# Mutating a nanobody against a helix-turn-helix transcriptional regulator

The target is a helix-turn-helix transcriptional regulator from Bacillota: MKRLRLIKARKSRGWTQAQTADKLGITPSFYGMIEQGARNPRLPLALAMEALFGLPASELFPDLFFGNKPNVTLPSMGHDATDKHADALDATGTE

The starting nanobody, numbered sequentially rather than by an antibody scheme: EVQLVESGGGVVQPGGSLRLSCVASRIDYSGLAIAWYRQTPGNQRDWLATIIGDFYRTYADSVKGRFTVSRDNAKNTVYLQMNSLRPEDTALYYCRDLLNDYWGQGTLVTVSS

Every structure and effect described here is a computed prediction, unconfirmed by experiment.

## 1. Ala33Leu

What happens when Ala33Leu enlarges a small side chain in the binder's CDR1? The mutation is predicted to impair binding. Ala33 only grazes the target's Leu52, and with leucine there the nanobody cannot be placed reliably. Reaching toward a hydrophobic neighbour can pay off, but this spot may lack the room. The starting design remains the reference, the best so far.

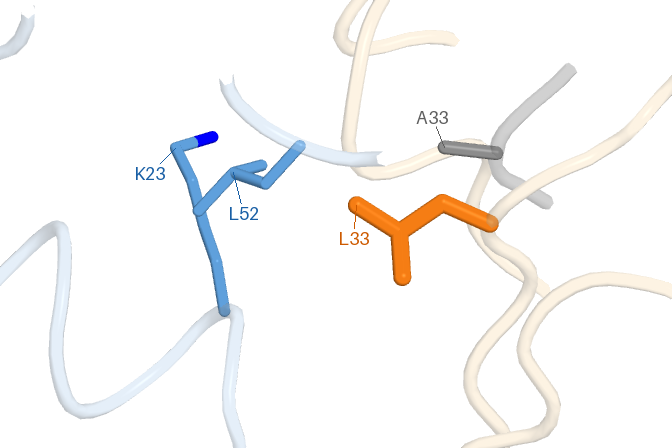
Ala33Leu near the target's Lys23 and Leu52, with the old side chain gray, the new one orange and target residues blue. Throughout, dashed lines are the polar contacts of just the one model drawn; the description keeps to bonds found in a majority of the models.

## 2. Phe55Val

Can CDR2 trade an aromatic ring for a small branched side chain, as in Phe55Val? This design is predicted to bind worse. The binder's Phe55 has no consistent contact with the target, yet the valine version has no dependable pose, so lost contacts do not explain the result. An effect on the loop's shape is one possibility.

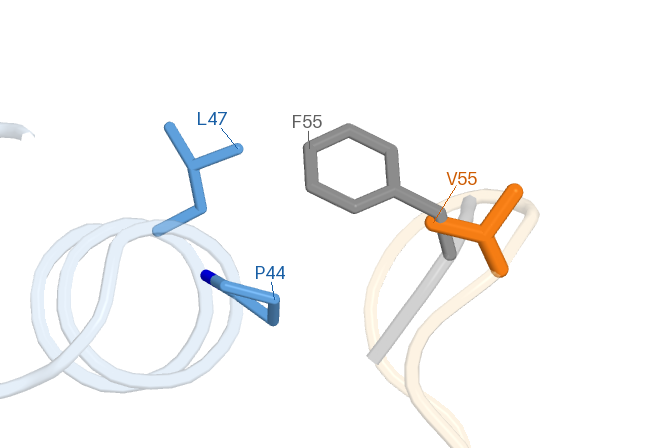
Phe55Val beside the target's Pro44 and Leu47.

## 3. Ile52Thr+Thr58Tyr+Tyr59Ser

How does CDR2 respond to Ile52Thr+Thr58Tyr+Tyr59Ser? Binding is predicted to be worse. In the reference, the binder's Ile52 rests against the target's Ala48, its Thr58 brushes the target's Leu24 and Gly25, and its Tyr59 has no regular partner. The mutant's placement is uncertain. A smaller, polar threonine may suit Ala48 poorly, though any of the three mutations could be responsible.

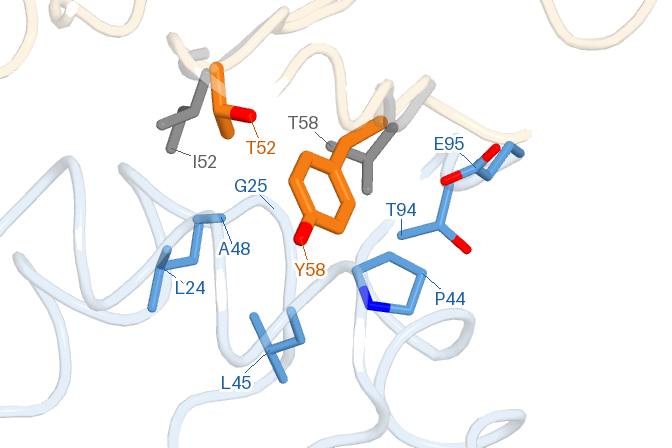
Thr58Tyr and Ile52Thr laid onto the reference pose, near the target's Leu24, Gly25 and Ala48.

## 4. Ala33Leu+Thr58Lys+Leu99Ile

What about one mutation in each binding loop, Ala33Leu+Thr58Lys+Leu99Ile? Together they are predicted to impair binding. The binder's Ala33 and Thr58 make only glancing contacts, while its Leu99 lies against the target's Leu52. No trustworthy arrangement emerges once they are replaced. Ala33Leu is unfavorable alone and might be enough to account for this, which leaves the other two unjudged.

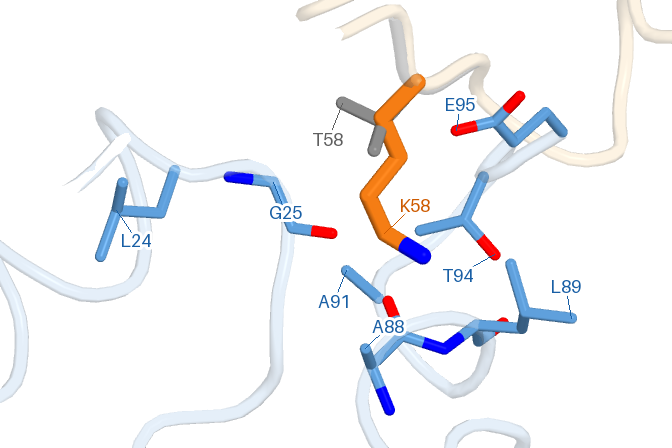
Thr58Lys overlaid on the reference pose, with target residues including Leu24 and Gly25.

## 5. Leu99Ile

What does Leu99Ile in CDR3 do by itself? It is predicted to improve binding. Both side chains sit against Leu52 on a target helix, but the nanobody's pose shifts. Isoleucine keeps the size and hydrophobicity of leucine while branching closer to the backbone, which may give a better fit. A losing combination can therefore conceal a useful mutation. This design becomes the reference.

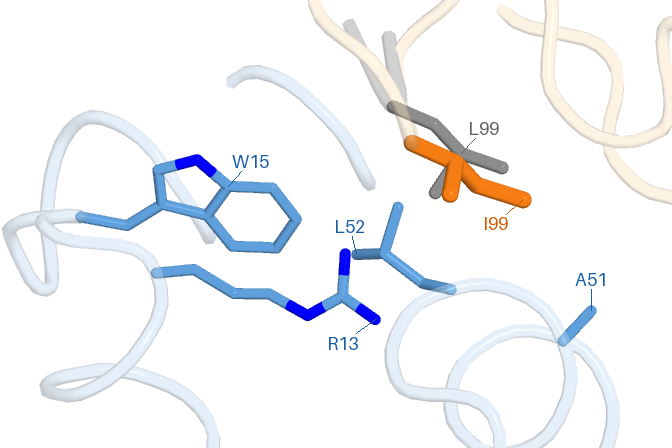
Leu99Ile among the target's Arg13, Trp15, Ala51 and Leu52.

## 6. Ile52Leu+Thr58Ile+Asp101Glu

Where does Ile52Leu+Thr58Ile+Asp101Glu take the new reference? The result is predicted to bind far worse. The binder's Thr58 now hydrogen-bonds to the backbone of the target's Leu24, which an isoleucine side chain cannot do. Its Asp101, in CDR3, forms a salt bridge with the target's Lys23, and glutamate would hold that charge farther out. Leucine would also reshape the contact with the target's Ala48. With no reliable pose and three mutations, the causes cannot be separated.

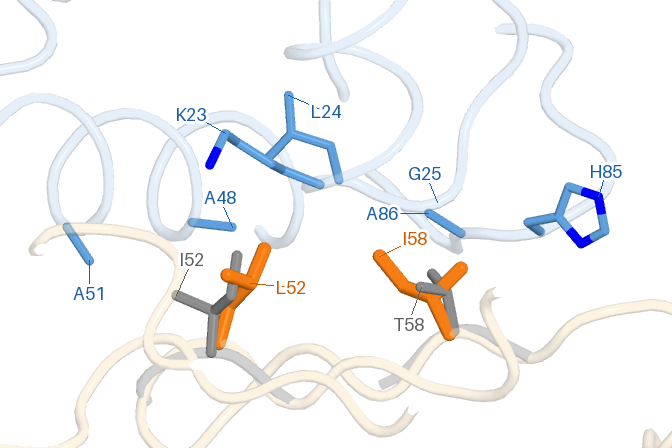
Thr58Ile and Ile52Leu laid onto the reference pose, near the target's Leu24, Gly25 and Ala48.

## 7. Thr58Ile+Tyr59Pro+Asp101Met

How do the nonpolar replacements Thr58Ile+Tyr59Pro+Asp101Met fare? They are predicted to impair binding severely. The binder gives up the hydroxyl available to the target's Leu24 backbone and the charge paired with the target's Lys23, and it finds no settled position. The binder's Tyr59 has no lasting target contact, but proline there could distort the adjacent backbone. Each may contribute.

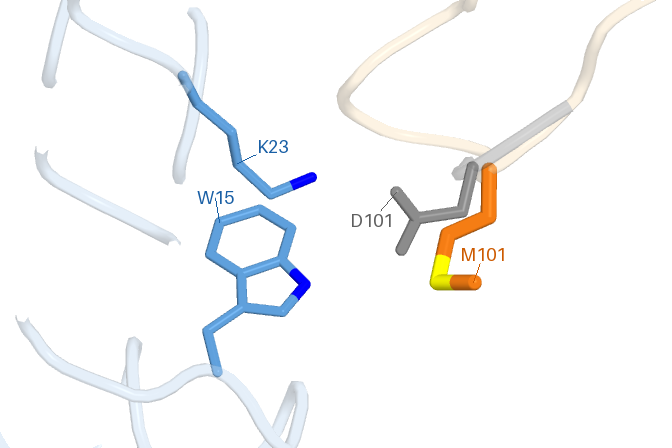
Asp101Met superimposed on the reference pose beside the target's Trp15 and Lys23.

## 8. Ile52Leu+Tyr56Ser+Leu98Ile

What follows from Ile52Leu+Tyr56Ser+Leu98Ile, spanning CDR2 and CDR3? The design is predicted to bind much worse. The binder's Tyr56 spreads across the target's Leu24, Pro44, Leu45 and Ala48 and hydrogen-bonds to the Leu24 backbone. Serine is probably too small to cover that hydrophobic patch. The other mutations alter residues touching the target's Ala48 and Lys23, however, and the new complex is too uncertain to single out a cause.

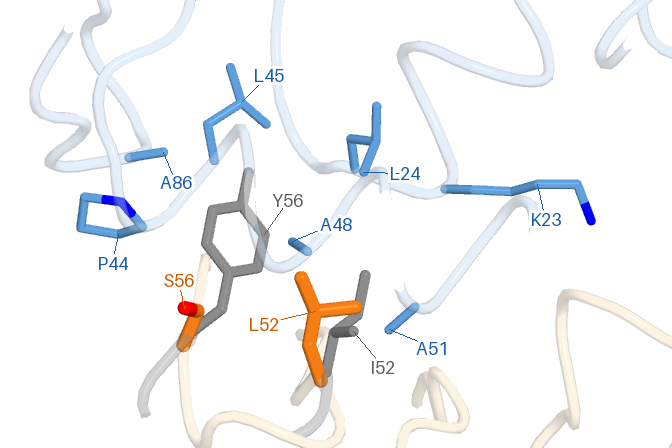
Tyr56Ser and Ile52Leu on the reference pose, facing the target's Leu24, Pro44, Leu45 and Ala48.

## 9. Leu32Ser+Ile52Met+Asp101Gly

Which way does Leu32Ser+Ile52Met+Asp101Gly move the design? It is predicted to impair binding greatly. In the reference, these binder positions meet the target's Ala51, Ala48 and Lys23 respectively, whereas the mutant has no credible placement. Serine sheds hydrophobic surface, methionine is more flexible than isoleucine, and glycine cannot form a salt bridge. Their individual costs are unknown.

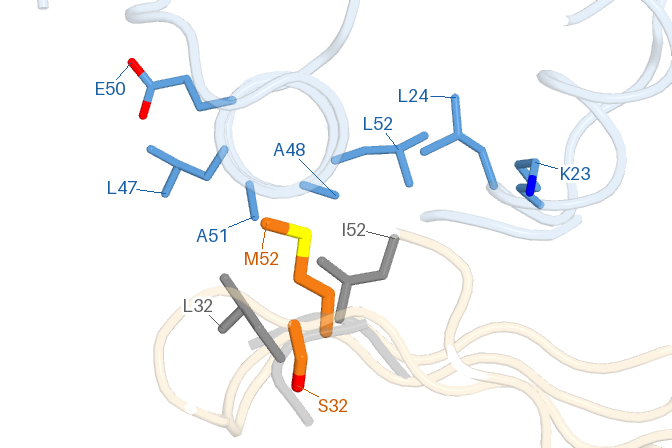
Ile52Met and Leu32Ser overlaid on the reference pose, near the target's Ala48, Ala51 and Leu52.

## 10. Asp101Ala

What is the effect of Asp101Ala alone? This design is predicted to bind far worse. Alanine removes the carboxylate that pairs with the target's Lys23, and the pose becomes unreliable. The single mutation suggests that this salt bridge is an anchor, and that its loss could suffice to explain the methionine and glycine designs. The glutamate design hints that reach matters as well as charge, although other mutations accompany it.

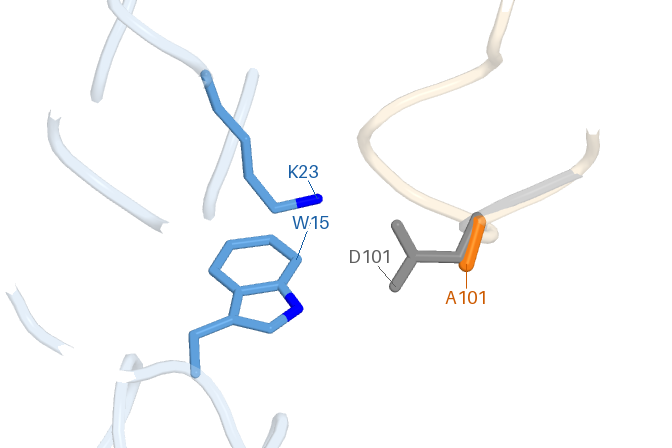
Asp101Ala laid onto the reference pose next to the target's Trp15 and Lys23.

## 11. Tyr29Phe+Leu32Ala+Phe55Tyr

How does Tyr29Phe+Leu32Ala+Phe55Tyr, across CDR1 and CDR2, compare with the reference? It is predicted to bind better. Binder position 29 still has no stable contact, and Ala32 gives up leucine's contact with the target's Ala51. As the pose shifts, the binder's Tyr55 settles against the target's Leu47 and Ala48, and its framework Tyr37 gains a hydrogen bond to the target's Asp22. These gains may outweigh the loss, but no single mutation can claim them. All three carry forward.

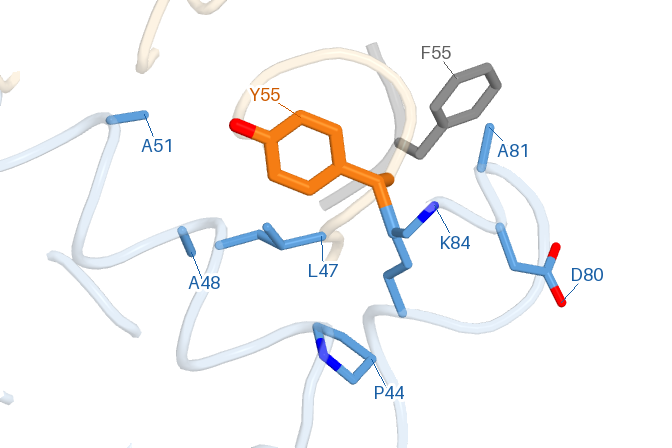
Phe55Tyr beside the target's Pro44, Leu47, Ala48 and Ala51.

## 12. Ser30Lys+Gly31Leu+Thr58Asn

What should we expect from Ser30Lys+Gly31Leu+Thr58Asn in the same loops? The combination is predicted to improve binding greatly. The pose moves again. Where the binder's Thr58 hydrogen-bonds to the target's backbone at Leu24, Asn58 bonds at both Leu24 and Gly25 and nestles against Gly25. An amide can donate and accept hydrogen bonds, which plausibly suits exposed backbone at a helix end.

Neither Lys30 nor Leu31 of the binder keeps a target contact, and Gly31's faint touch on the target's Ala51 disappears, but both mutations could act through loop shape. This design becomes the reference.

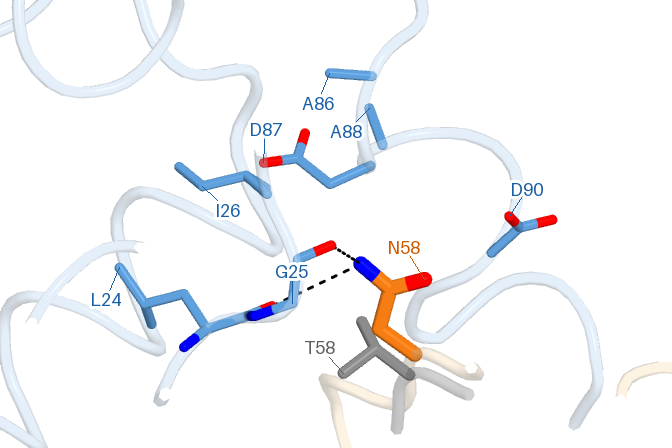
Thr58Asn alongside the target's Leu24, Gly25 and Ile26.

## 13. Arg57His+Asn58Tyr+Ile99Phe

What happens when Arg57His+Asn58Tyr+Ile99Phe brings rings into CDR2 and CDR3? Binding is predicted to be much worse. The binder's Arg57 only skims the target's Asp90, but its Asn58 holds the Leu24 and Gly25 backbone. Its Ile99 touches the target's Leu52 and uses its own backbone to hydrogen-bond to the target's Arg13. Bulky rings may crowd these sites, though the mutant yields no dependable structure to check.

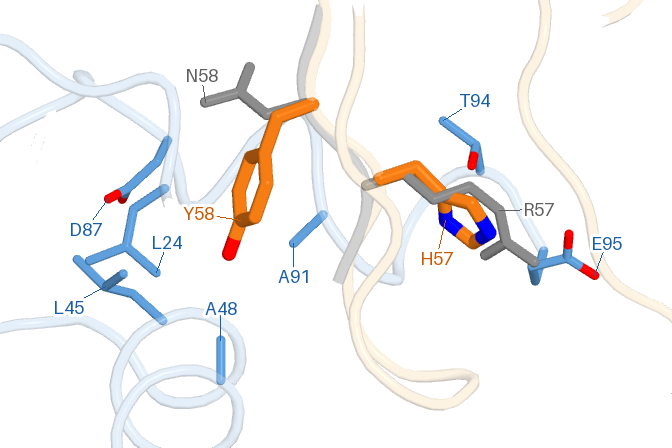
Asn58Tyr and Arg57His on the reference pose, with target residues including Leu24, Leu45 and Ala48.

## 14. Phe29Tyr+Lys30Ser+Tyr55Phe

Does it matter if Phe29Tyr+Lys30Ser+Tyr55Phe restores three starting residues? The reversal is predicted to impair binding sharply. Binder positions 29 and 30 lack persistent target contacts before and after. In the shifted pose, the binder's Phe55 lies against the target's Leu47 and Ala48, whereas Tyr55 in the current reference meets only Leu47. The contacts do not explain the loss, but at least one of these positions evidently matters.

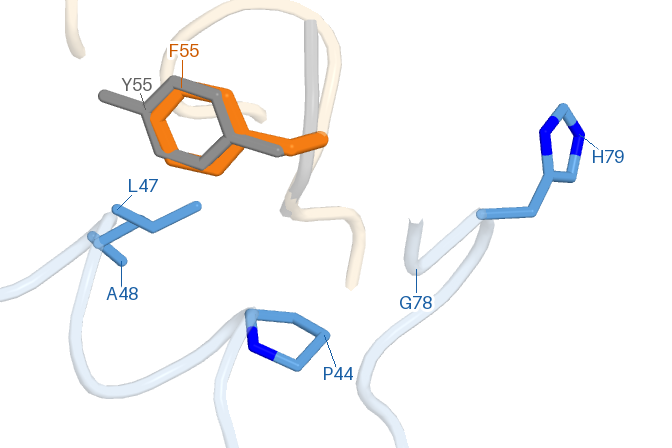
Tyr55Phe near the target's Pro44, Leu47 and Ala48, with the reference binder laid onto the new pose.

## 15. Leu98Gly

How does CDR3 respond to Leu98Gly? The nanobody is predicted to bind far worse. Its Leu98 leans on the target's Lys23 and also hydrogen-bonds to it through the binder backbone. Glycine could in principle keep that bond, yet no convincing pose remains. The leucine side chain probably covers the hydrocarbon stem of the lysine, and glycine may also loosen the loop.

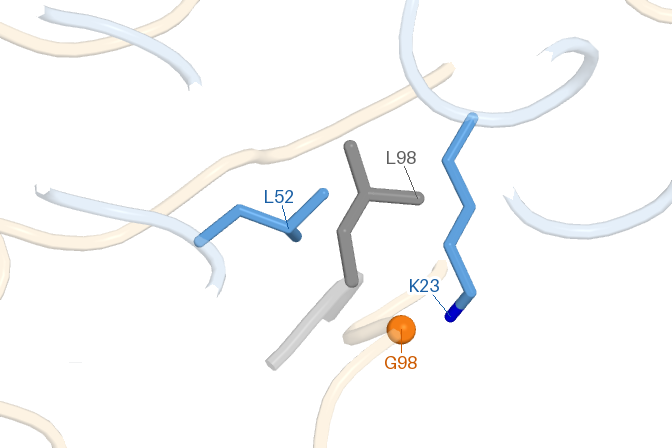
Leu98Gly overlaid on the reference pose beside the target's Lys23 and Leu52.

## 16. Ile52Val+Tyr56Leu+Leu98Tyr

What comes of Ile52Val+Tyr56Leu+Leu98Tyr, which shrinks two CDR2 side chains and enlarges one in CDR3? It is predicted to impair binding heavily. Valine offers less surface to the target's Ala48, leucine lacks the ring and hydroxyl that the binder's Tyr56 presents around the target's Leu24, and tyrosine may be too bulky beside the target's Lys23. The mutant cannot be positioned with confidence, so these remain possibilities.

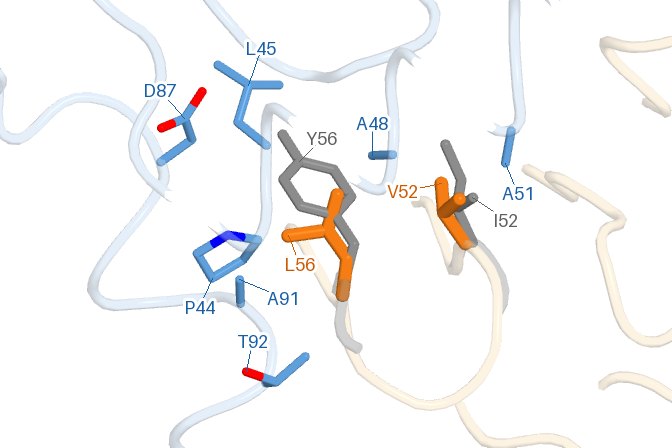
Tyr56Leu and Ile52Val laid onto the reference pose, near the target's Pro44, Leu45 and Ala48.

## What this target wants from a binder

The best overall is design 12, which is predicted to bind far better than the start and has a confidently modelled interface. It carries Tyr29Phe+Ser30Lys+Gly31Leu+Leu32Ala+Phe55Tyr+Thr58Asn+Leu99Ile.

Its sequence is: EVQLVESGGGVVQPGGSLRLSCVASRIDFKLAAIAWYRQTPGNQRDWLATIIGDYYRNYADSVKGRFTVSRDNAKNTVYLQMNSLRPEDTALYYCRDLINDYWGQGTLVTVSS

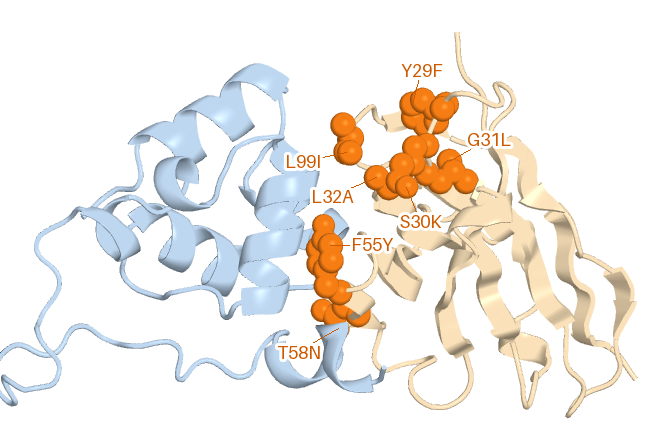
The whole final complex, with the target pale blue, the binder pale orange and side chains that differ from the start as orange spheres.

The predictions favor a binder that surrounds the target's Lys23, with a short acidic residue at 101 and a leucine at 98, each supported by a single mutation. The binder's Asp101 also hydrogen-bonds to the target's Trp15, and may offset the positive charge of binder Arg96 near that lysine.

On the target's hydrophobic helix face, they favor the binder's Ile52 against Ala48, Tyr55 against Leu47, Ile99 against Leu52, and the broad ring of Tyr56 reaching across to Leu24. Of these, only Ile99 is tested alone.

Along the target's stretch from Asp22 to Gly25, they favor hydrogen-bonding partners: the binder's Tyr37 for Asp22, and its Thr50 and Asn58 for the backbone, with its Trp47 covering Gly25.

The predictions argue against stripping the side chains at binder positions 98 and 101, and against leucine at 33 or valine at 55. Less directly, they discourage rings at 58, 98 and 99, and replacing Ile52 or Tyr56. They also favor keeping Phe29, Lys30 and Tyr55 as a set, even though the first two make no consistent contact with the target.